Scientist: The target is D-aminoacyl-tRNA deacylase from Photorhabdus laumondii subsp. laumondii: MIALIQRVTQANVVVKNEVVGEIGHGLLVLLGVEKGDDQQKAKRLCEKVIGYRIFSDEQDKMNLNVQQIGGSLLVVSQFTLAADTQKGMRPSFSGGAAPDKADELYRYFVEQCRQSGVKTEIGRFAADMKVSLTNDGPVTFWLQV

The starting design is a 63-residue minibinder: RRRAWVVDKKFTDTAEMIEFLEEVEREWFRNKGDRRARVLGMEMEFDGNGNATYTIRARFRSR

Computed backbone of the complex, before any changes:
């Protein structure tokens, strides 16, 4: 399971010209569900994302995680993170999970984030989405379990 | 007297988009946040067929 995380001052998701999810300071999370993923991997990835120390403390050191700063998560399903391996150039890696499985694990991941006490907004699975964000510096990480 | 310029980079390949973000990030960390290269924002468009378009706005500064 893959999370591409970006530190933001704000982000939102628009579907059919309506904002369906919006955050201020926190993380935009692009979630890719792979074949063979399960709830245990989703829980471990959630812990990795929330615990990742990429926010500045008073000494301008990246020692704080999203929870410690009172930040929010905007979680967007990006099944094309894994689907590009399915285009037949080289099917040598795990591909994306089937849509129903990907939706199930996406919702479970979001539930784990909310149960951790972090305010978590979502996009809309498999919709035409326009995602906009303002980066809080160039802080981008690829997290995988 | 630092000159600054802003670019919009478009990608339809997720791997190329990630490589660009990582390059900008390496320049930012290498210079200890002197802001020679910075990602200002992104727009991402996803369709129901799994196609993606990424637009990354980045700022660069000369020495």
């Amino acid at each position: 399971m893959i999370a591409l995380i970006q530190r933001v001052t704000q982000a939102n998701v628009v579907v059919k010209n309506e904002v369906v999810g919006e955050i201020g300071h926190g993380l935009l999370v692009l979630l890719g569900v792979e074949k063979g993923d399960d709830q245990q991997k989703a829980k471990r990835l959630c812990e990795k994302v929330i615990g990742y120390r990429i926010f500045s403390d008073e000494q301008d050191k990246m020692n704080l995680n999203v929870q410690q700063i009172g930040g929010s998560l905007l979680v967007v399903s990006q099944f094309t993170l894994a689907a590009d391996t399915q285009k037949g150039m080289r099917p040598s890696f795990s591909g994306g999970a089937a849509p129903d499985k990907a939706d199930e694990l996406y919702r479970y991941f979001v539930e784990q984030c909310r149960q951790s006490g972090v305010k978590t907004e979502i996009g809309r699975f498999a919709a035409d989405m326009k995602v906009s964000l303002t980066n809080d510096g160039p802080v981008t990480f690829w997290l995988q379990v | 007297r630092r000159r600054a310029w802003v670019v919009d980079k478009k990608f339809t390949d997720t791997a190329e988009m990630i490589e660009f973000l990582e390059e900008v990030e390496r320049e930012w960390f290498r210079n200890k946040g002197d802001r020679r290269a910075r990602v200002l924002g992104m727009e991402m468009e996803f369709d129901g067929n799994g196609n993606a378009t990424y637009t990354i706005r980045a700022r660069f500064r000369s020495r």

Where do the two meet?

Colleague: The binder's second strand pairs with a target strand through backbone hydrogen bonds to target Met129, Val131, Leu133 and Asn135, setting binder Met42, Met44 and Phe46 against a largely nonpolar surface. The binder's helix lies alongside, reaching target Leu4, Pro138 and Trp142. All structures and binding effects here are predicted by computation, not measured at the bench. Each trial is compared with the template, the best design so far.

Scientist: What does Leu21→Asn + Gly50→Tyr do to the starting binder?

Colleague: It is computed to be unfavorable. In the helix, Asn21 hydrogen-bonds to target Thr140, which leucine only grazes. In the third strand, Tyr50 rests against target Phe79 and Phe93, where glycine offers little contact. However, binder Leu40 loses its backbone bond to target Asn135, and binder Ile18 leaves target Leu4. The new contacts may come at the expense of the existing fit.

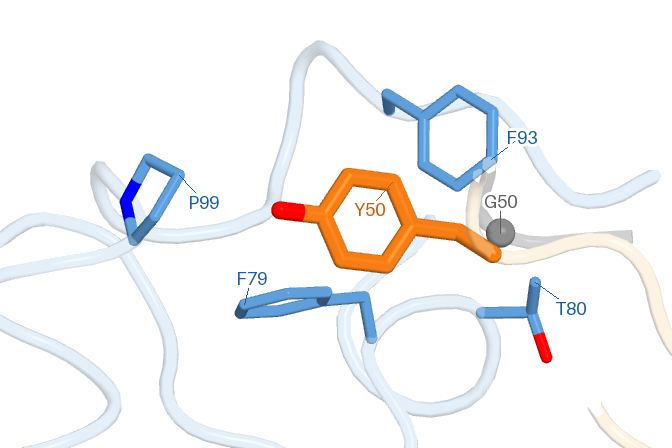
Gly50→Tyr near target Phe79, Thr80 and Phe93, with the old residue gray, the new one orange and target residues blue. Here and below, any dashes link polar atoms that lie close in one sampled model; a bond that most other predictions lack is treated as absent in the text.

Scientist: How about Trp28→Phe + Val39→Ile?

Colleague: That pair is predicted to be neutral, so the template stays. Phe28 in the helix keeps a ring against target Pro138 and adds target Gly137. Ile39 in the second strand covers target Asn135 and Pro138, as valine does. Both mutations preserve the side chain's character, which may be why they are tolerated.

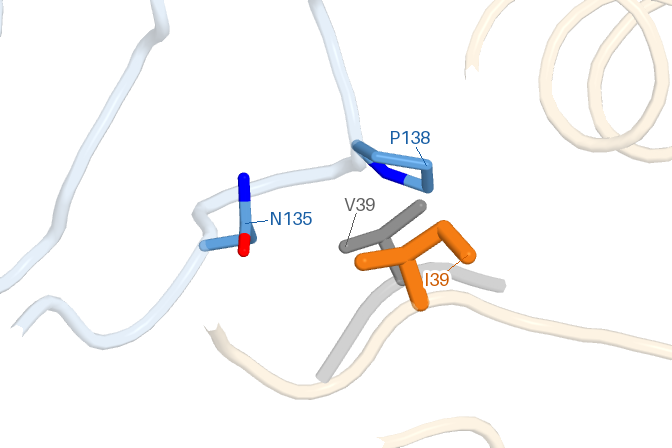
Val39→Ile beside target Asn135 and Pro138.

Scientist: And Glu25→Trp + Asp47→Arg?

Colleague: It ties with the template in silico. Trp25 in the helix gives up glutamate's hydrogen bond to the target Thr140 backbone, stays against target Pro138 and Val139, and reaches target Phe141. On the second strand, Arg47 replaces an acid near target Asp128 and forms a salt bridge with it. The charges now complement each other, yet the pair brings no net gain.

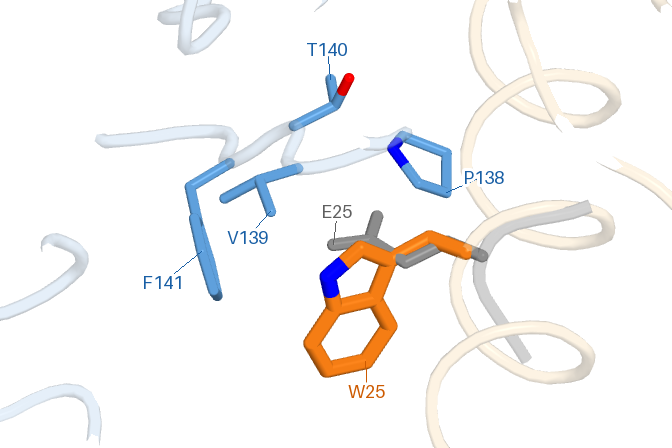
Glu25→Trp with target Pro138, Val139, Thr140 and Phe141.

Scientist: What comes of Val39→Ser + Gly41→Arg?

Colleague: The result is about level by the score. The small, polar Ser39 loses valine's contacts with target Asn135 and Pro138, and Arg41 only brushes the target strand. Elsewhere, binder Arg36 gains a salt bridge to target Asp136, though it also nears the like charge of target Arg7, and binder Ala37 gains a backbone bond to target Gly137. These new bonds may offset the lost packing.

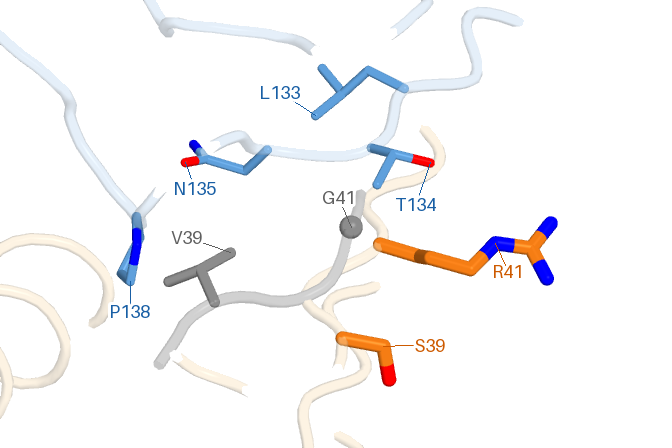
Val39→Ser + Gly41→Arg along target Leu133, Thr134, Asn135 and Pro138.

Scientist: What about Phe46→Leu alone?

Colleague: It is predicted to be neutral. Phenylalanine reaches from the second strand to target Leu30, Gln78, Met129 and Val131. Leucine retains only target Met129, including the backbone bond, while binder Thr14 picks up target Thr80 and Leu81. The ring appears less necessary than its broad contact suggests.

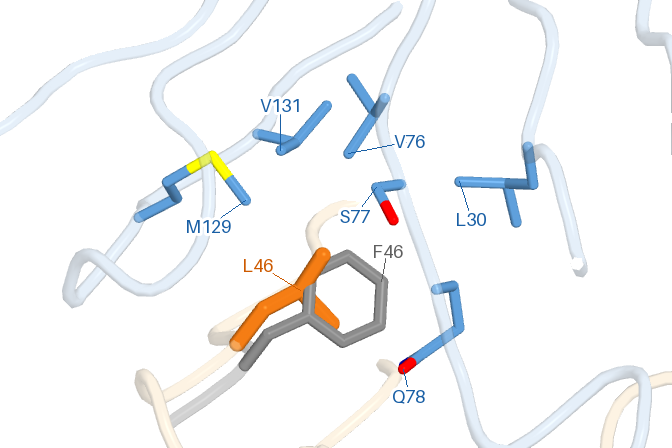
Phe46→Leu among target Leu30, Val76, Gln78, Met129 and Val131.

Scientist: How does Trp28→Tyr + Gly41→Ser fare?

Colleague: It outperforms the starting design in silico and becomes the template. Tyr28 lies across target Gly137 as well as Pro138, a flat patch suited to a ring. Ser41 hardly engages the target, but nearby, binder Val39 gains a backbone bond to target Gly137 and binder Met42 reaches target Asn135. Serine may steady the strand better than flexible glycine. Still, neither mutation is isolated, and Phe28 makes the same contacts in its trial without a gain.

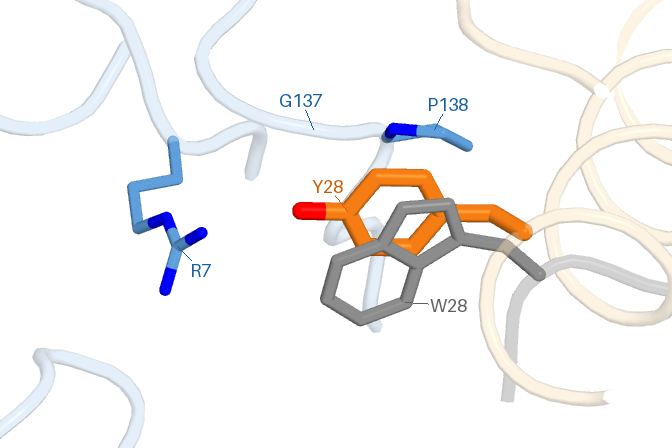
Trp28→Tyr near target Arg7, Gly137 and Pro138.

Scientist: With Tyr28 and Ser41 carried forward, what does Thr14→Asn + Gly50→Asn do?

Colleague: It is predicted to destabilize the complex. Asn14 in the helix keeps threonine's hydrogen bond to target Asp84 and adds bonding to target Thr80. Asn50 trades glycine's backbone bond to target Thr80 for bonds to target Ser77, Gln78 and Phe79. Meanwhile, binder Val39 loses its bond to target Gly137, and binder Met42 loses its contact with target Gln6. Extra polar bonds at one end may disturb the fit at the other.

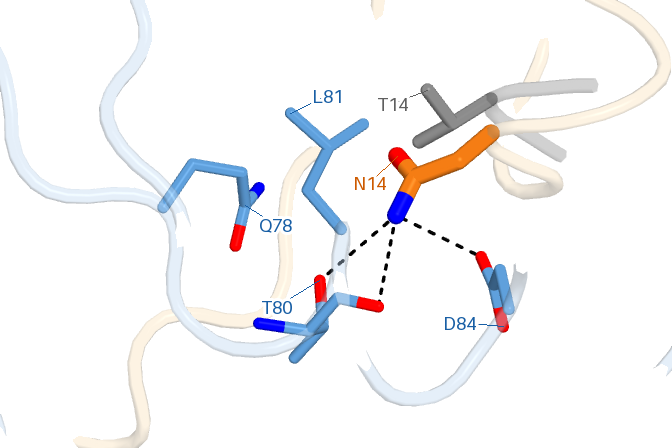
Thr14→Asn with target Gln78, Thr80, Leu81 and Asp84.

Scientist: And Val39→Ser by itself?

Colleague: On this template it is inferior by the score. Serine makes no lasting target contact, giving up both the packing against target Asn135 and Pro138 and the backbone bond to target Gly137. The starting design lacks that bond, so there may be more to lose now, although the earlier serine trial also includes Arg41.

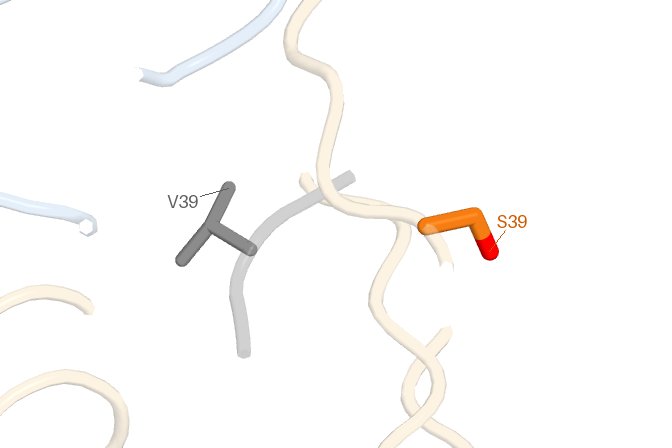
Val39→Ser, with the old binder overlaid on the new pose and no target residue near enough to draw.

Scientist: What happens with Val39→His + Met44→Gln?

Colleague: The pair is predicted to be strongly deleterious. His39 holds none of valine's contacts. Gln44 keeps its strand pairing with target Val131 and hydrogen-bonds to target Gln6, but loses methionine's packing against target Leu28, Leu30 and Val131. A polar amide plausibly suits that greasy patch poorly, though either mutation could account for much of the drop.

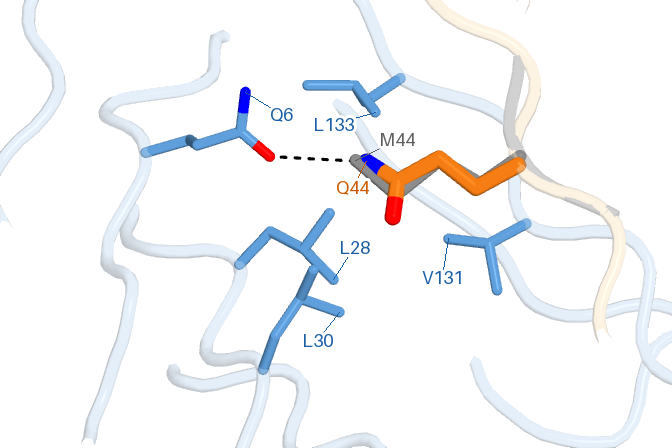
Met44→Gln among target Gln6, Leu28, Leu30, Val131 and Leu133.

Scientist: How about Glu25→Leu?

Colleague: It underperforms in silico. Leucine still touches target Pro138, but its side chain cannot hydrogen-bond to the target Thr140 backbone. Further along the helix, binder Thr14 and Ile18 lose target Asp84 and Leu4, respectively. The Trp25 design also lacks the bond to target Thr140 and holds level, so that bond alone is an incomplete explanation.

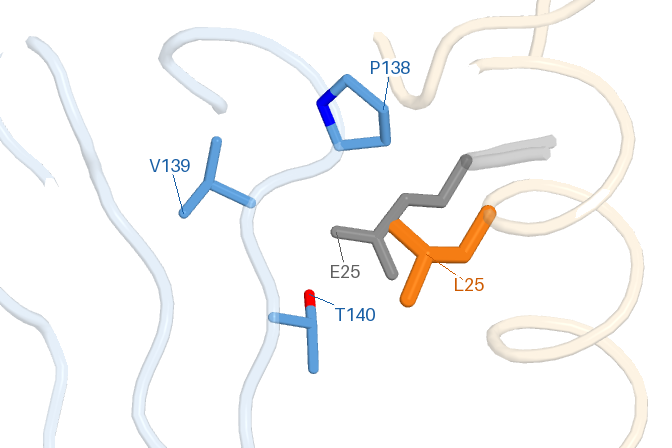
Glu25→Leu beside target Pro138, Val139 and Thr140.

Scientist: What does Glu19→Tyr + Met42→Pro give?

Colleague: It is computed to be highly unfavorable, and the binder cannot be placed reliably. In the template, Glu19 on the helix has no consistent target partner, whereas Met42 bonds through its backbone to target Leu133 and Asn135. Proline lacks a backbone amide hydrogen and distorts strands, so disrupted pairing is a reasonable guess, but a role for Tyr19 cannot be excluded.

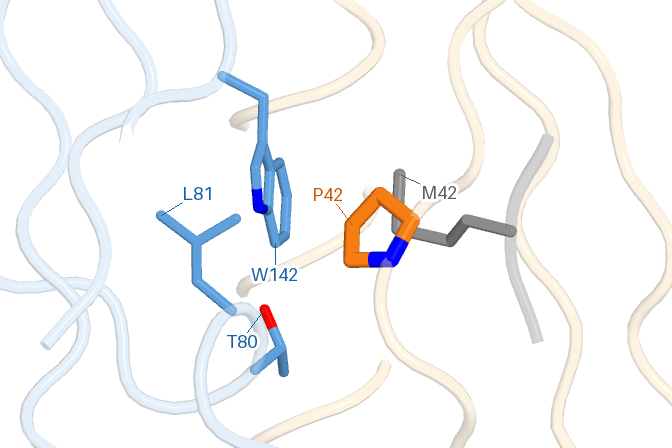
Met42→Pro, with the old binder overlaid on the new pose and target Thr80, Leu81 and Trp142 drawn.

Scientist: What does Phe46→Leu do on the current template?

Colleague: Again, it is predicted to be neutral. Leucine drops the ring's contacts with target Leu30, Val76, Gln78 and Val131, keeping both packing and backbone pairing with target Met129. Agreement across two templates suggests that a smaller nonpolar side chain is enough here.

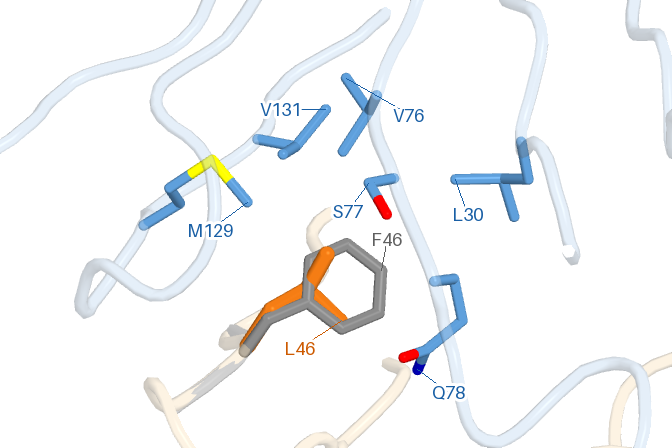
Phe46→Leu with target Leu30, Val76, Gln78, Met129 and Val131.

Scientist: And Phe29→Trp?

Colleague: There is little change by the score. The larger ring on the helix touches target Met62 instead of Val139. Exchanging one nonpolar partner for another may be a roughly even trade, and the template keeps Phe29.

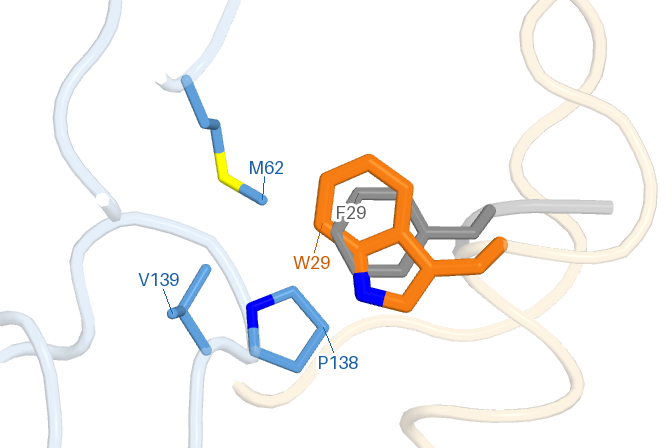
Phe29→Trp near target Met62, Pro138 and Val139.

Scientist: How does Val39→Ile do on its own?

Colleague: It matches the template in silico and is not adopted. Isoleucine preserves the contacts with target Asn135 and Pro138, though the backbone bond to target Gly137 disappears. Set beside serine, this suggests that nonpolar packing matters more here than that bond.

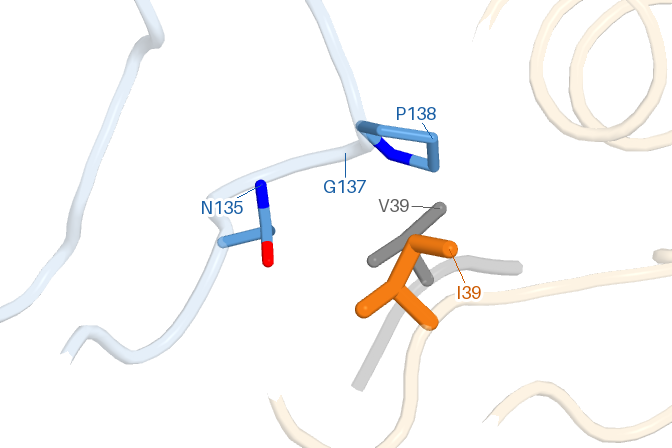
Val39→Ile with target Asn135, Gly137 and Pro138.

Scientist: What about Asp13→Ser + Val39→Leu?

Colleague: That is probably inferior by the score. Binder position 13, in a loop, makes no persistent target contact with either side chain. Leu39 still meets target Asn135 and Pro138 but lacks the bond to target Gly137, and binder Tyr28 also loses that glycine. Leucine has the same partners as isoleucine, so its contacts do not explain the difference.

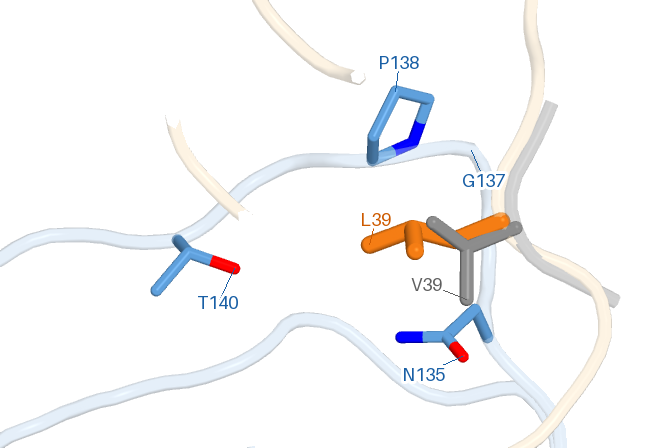
Val39→Leu beside target Asn135, Gly137 and Pro138.

Scientist: And Val39→Ile + Met42→Gln?

Colleague: This is predicted to be slightly beneficial, and both mutations enter the template. Ile39 retains target Asn135 and Pro138. Gln42 keeps the backbone pairing and side-chain contact with target Leu133, and its amide hydrogen-bonds to target Gln6 and Asn135, where methionine's side chain merely rests. Since Ile39 alone is neutral, the small gain likely comes from glutamine matching those polar neighbors, at least in this combination.

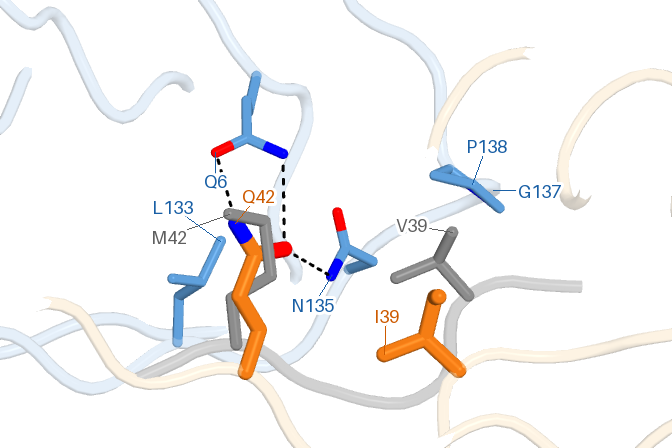
Val39→Ile + Met42→Gln with target Gln6, Leu133, Asn135 and Pro138.

Scientist: From there, what does Ala52→Gly do?

Colleague: It is predicted to stabilize the complex slightly and is carried forward. Ala52, in the third strand, only skims target Gln78, and glycine has no regular target contact. Binder Met44 gains packing against target Val131. Removing the methyl group may let the sheet settle, but the contacts at position 52 do not explain the gain.

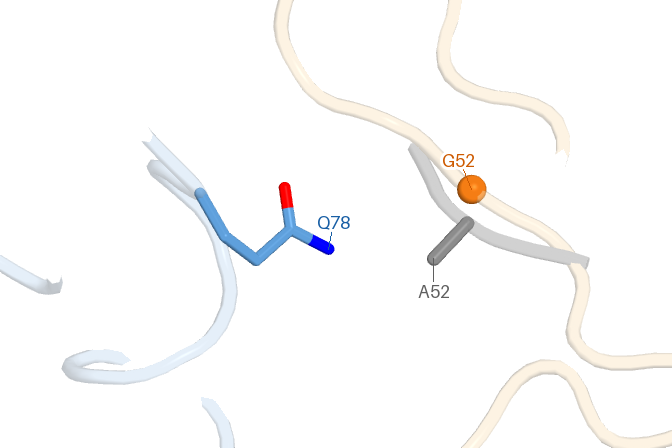
Ala52→Gly near target Gln78.

Scientist: How does Glu25→Tyr + Met44→Leu fare?

Colleague: It underperforms by a wide margin in silico. Tyr25 hydrogen-bonds to target Gln6 and Thr140, but the binder shifts. Leu44 keeps its backbone bond while losing the packing against target Leu28, Leu30 and Val131. Branched leucine may lack methionine's reach, or bulky tyrosine may displace the binder; this trial cannot separate the two.

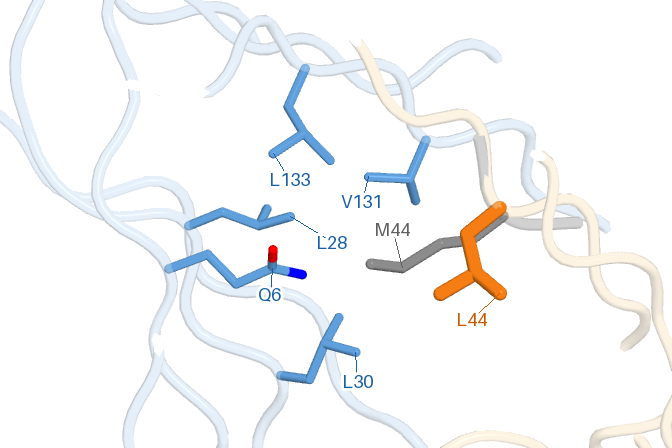
Met44→Leu among target Gln6, Leu28, Leu30, Val131 and Leu133.

Scientist: What about Gln42→Val + Gly50→Thr?

Colleague: It is computed to be strongly unfavorable. Val42 loses the bonds to target Gln6 and Leu133 and pairs with the backbone of target Asn135 instead, suggesting that the strand slips out of register as the binder moves. Thr50 loses glycine's backbone bond to target Thr80, and binder Ile39 comes away from target Asn135 and Pro138. Either mutation could drive the rearrangement.

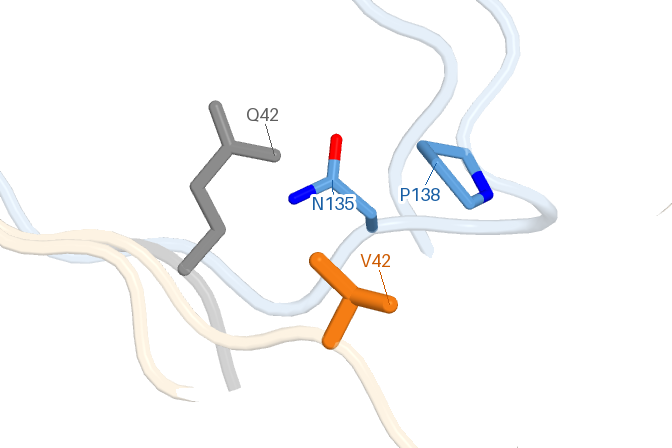
Gln42→Val near target Asn135 and Pro138, with the old binder overlaid on the new pose.

Scientist: Which design is best overall?

Colleague: It carries Trp28→Tyr + Val39→Ile + Gly41→Ser + Met42→Gln + Ala52→Gly. It is far superior to the start by the score, and its interface is predicted with confidence. Its sequence is: RRRAWVVDKKFTDTAEMIEFLEEVEREYFRNKGDRRARILSQEMEFDGNGNGTYTIRARFRSR

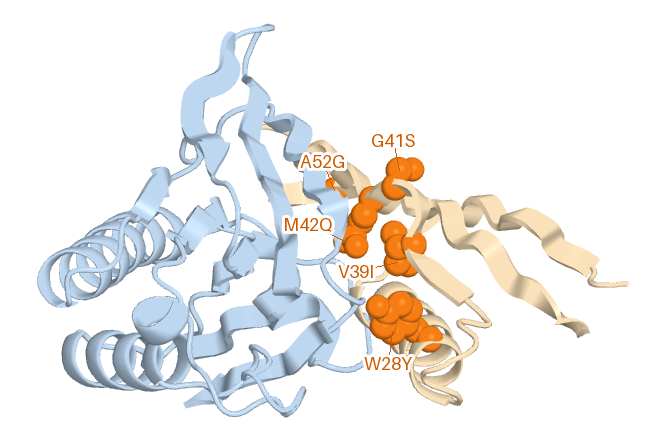
The final complex, with the target pale blue, the binder pale orange and side chains that differ from the start as orange spheres.

Scientist: So what does this target want from a binder?

Colleague: The predictions favor a strand held in register, with binder positions 42, 44 and 46 paired to target Leu133, Val131 and Met129. Its side chains match their surroundings: glutamine at 42 for the amides of target Gln6 and Asn135, methionine at 44 for target Leu28 and Leu30, and phenylalanine or leucine at 46. Valine or isoleucine at binder position 39 covers target Pro138.

On the binder's helix, the favored design puts a ring at 28 over target Gly137 and Pro138, with tyrosine there improving the prediction jointly with binder Ser41. It keeps Ile18 against target Leu4 and Trp142, and Thr14 bonded to target Asp84. Binder position 29 accepts phenylalanine or tryptophan, glutamate is preferred to leucine at 25, and glycine has a slight edge at 52.

The predictions argue against polar residues at 39, proline or valine at 42, and replacing binder Met44 or Gly50, although most of that evidence comes from paired mutations. They give little reward for new contacts that come at the cost of the strand's pairing and nonpolar packing.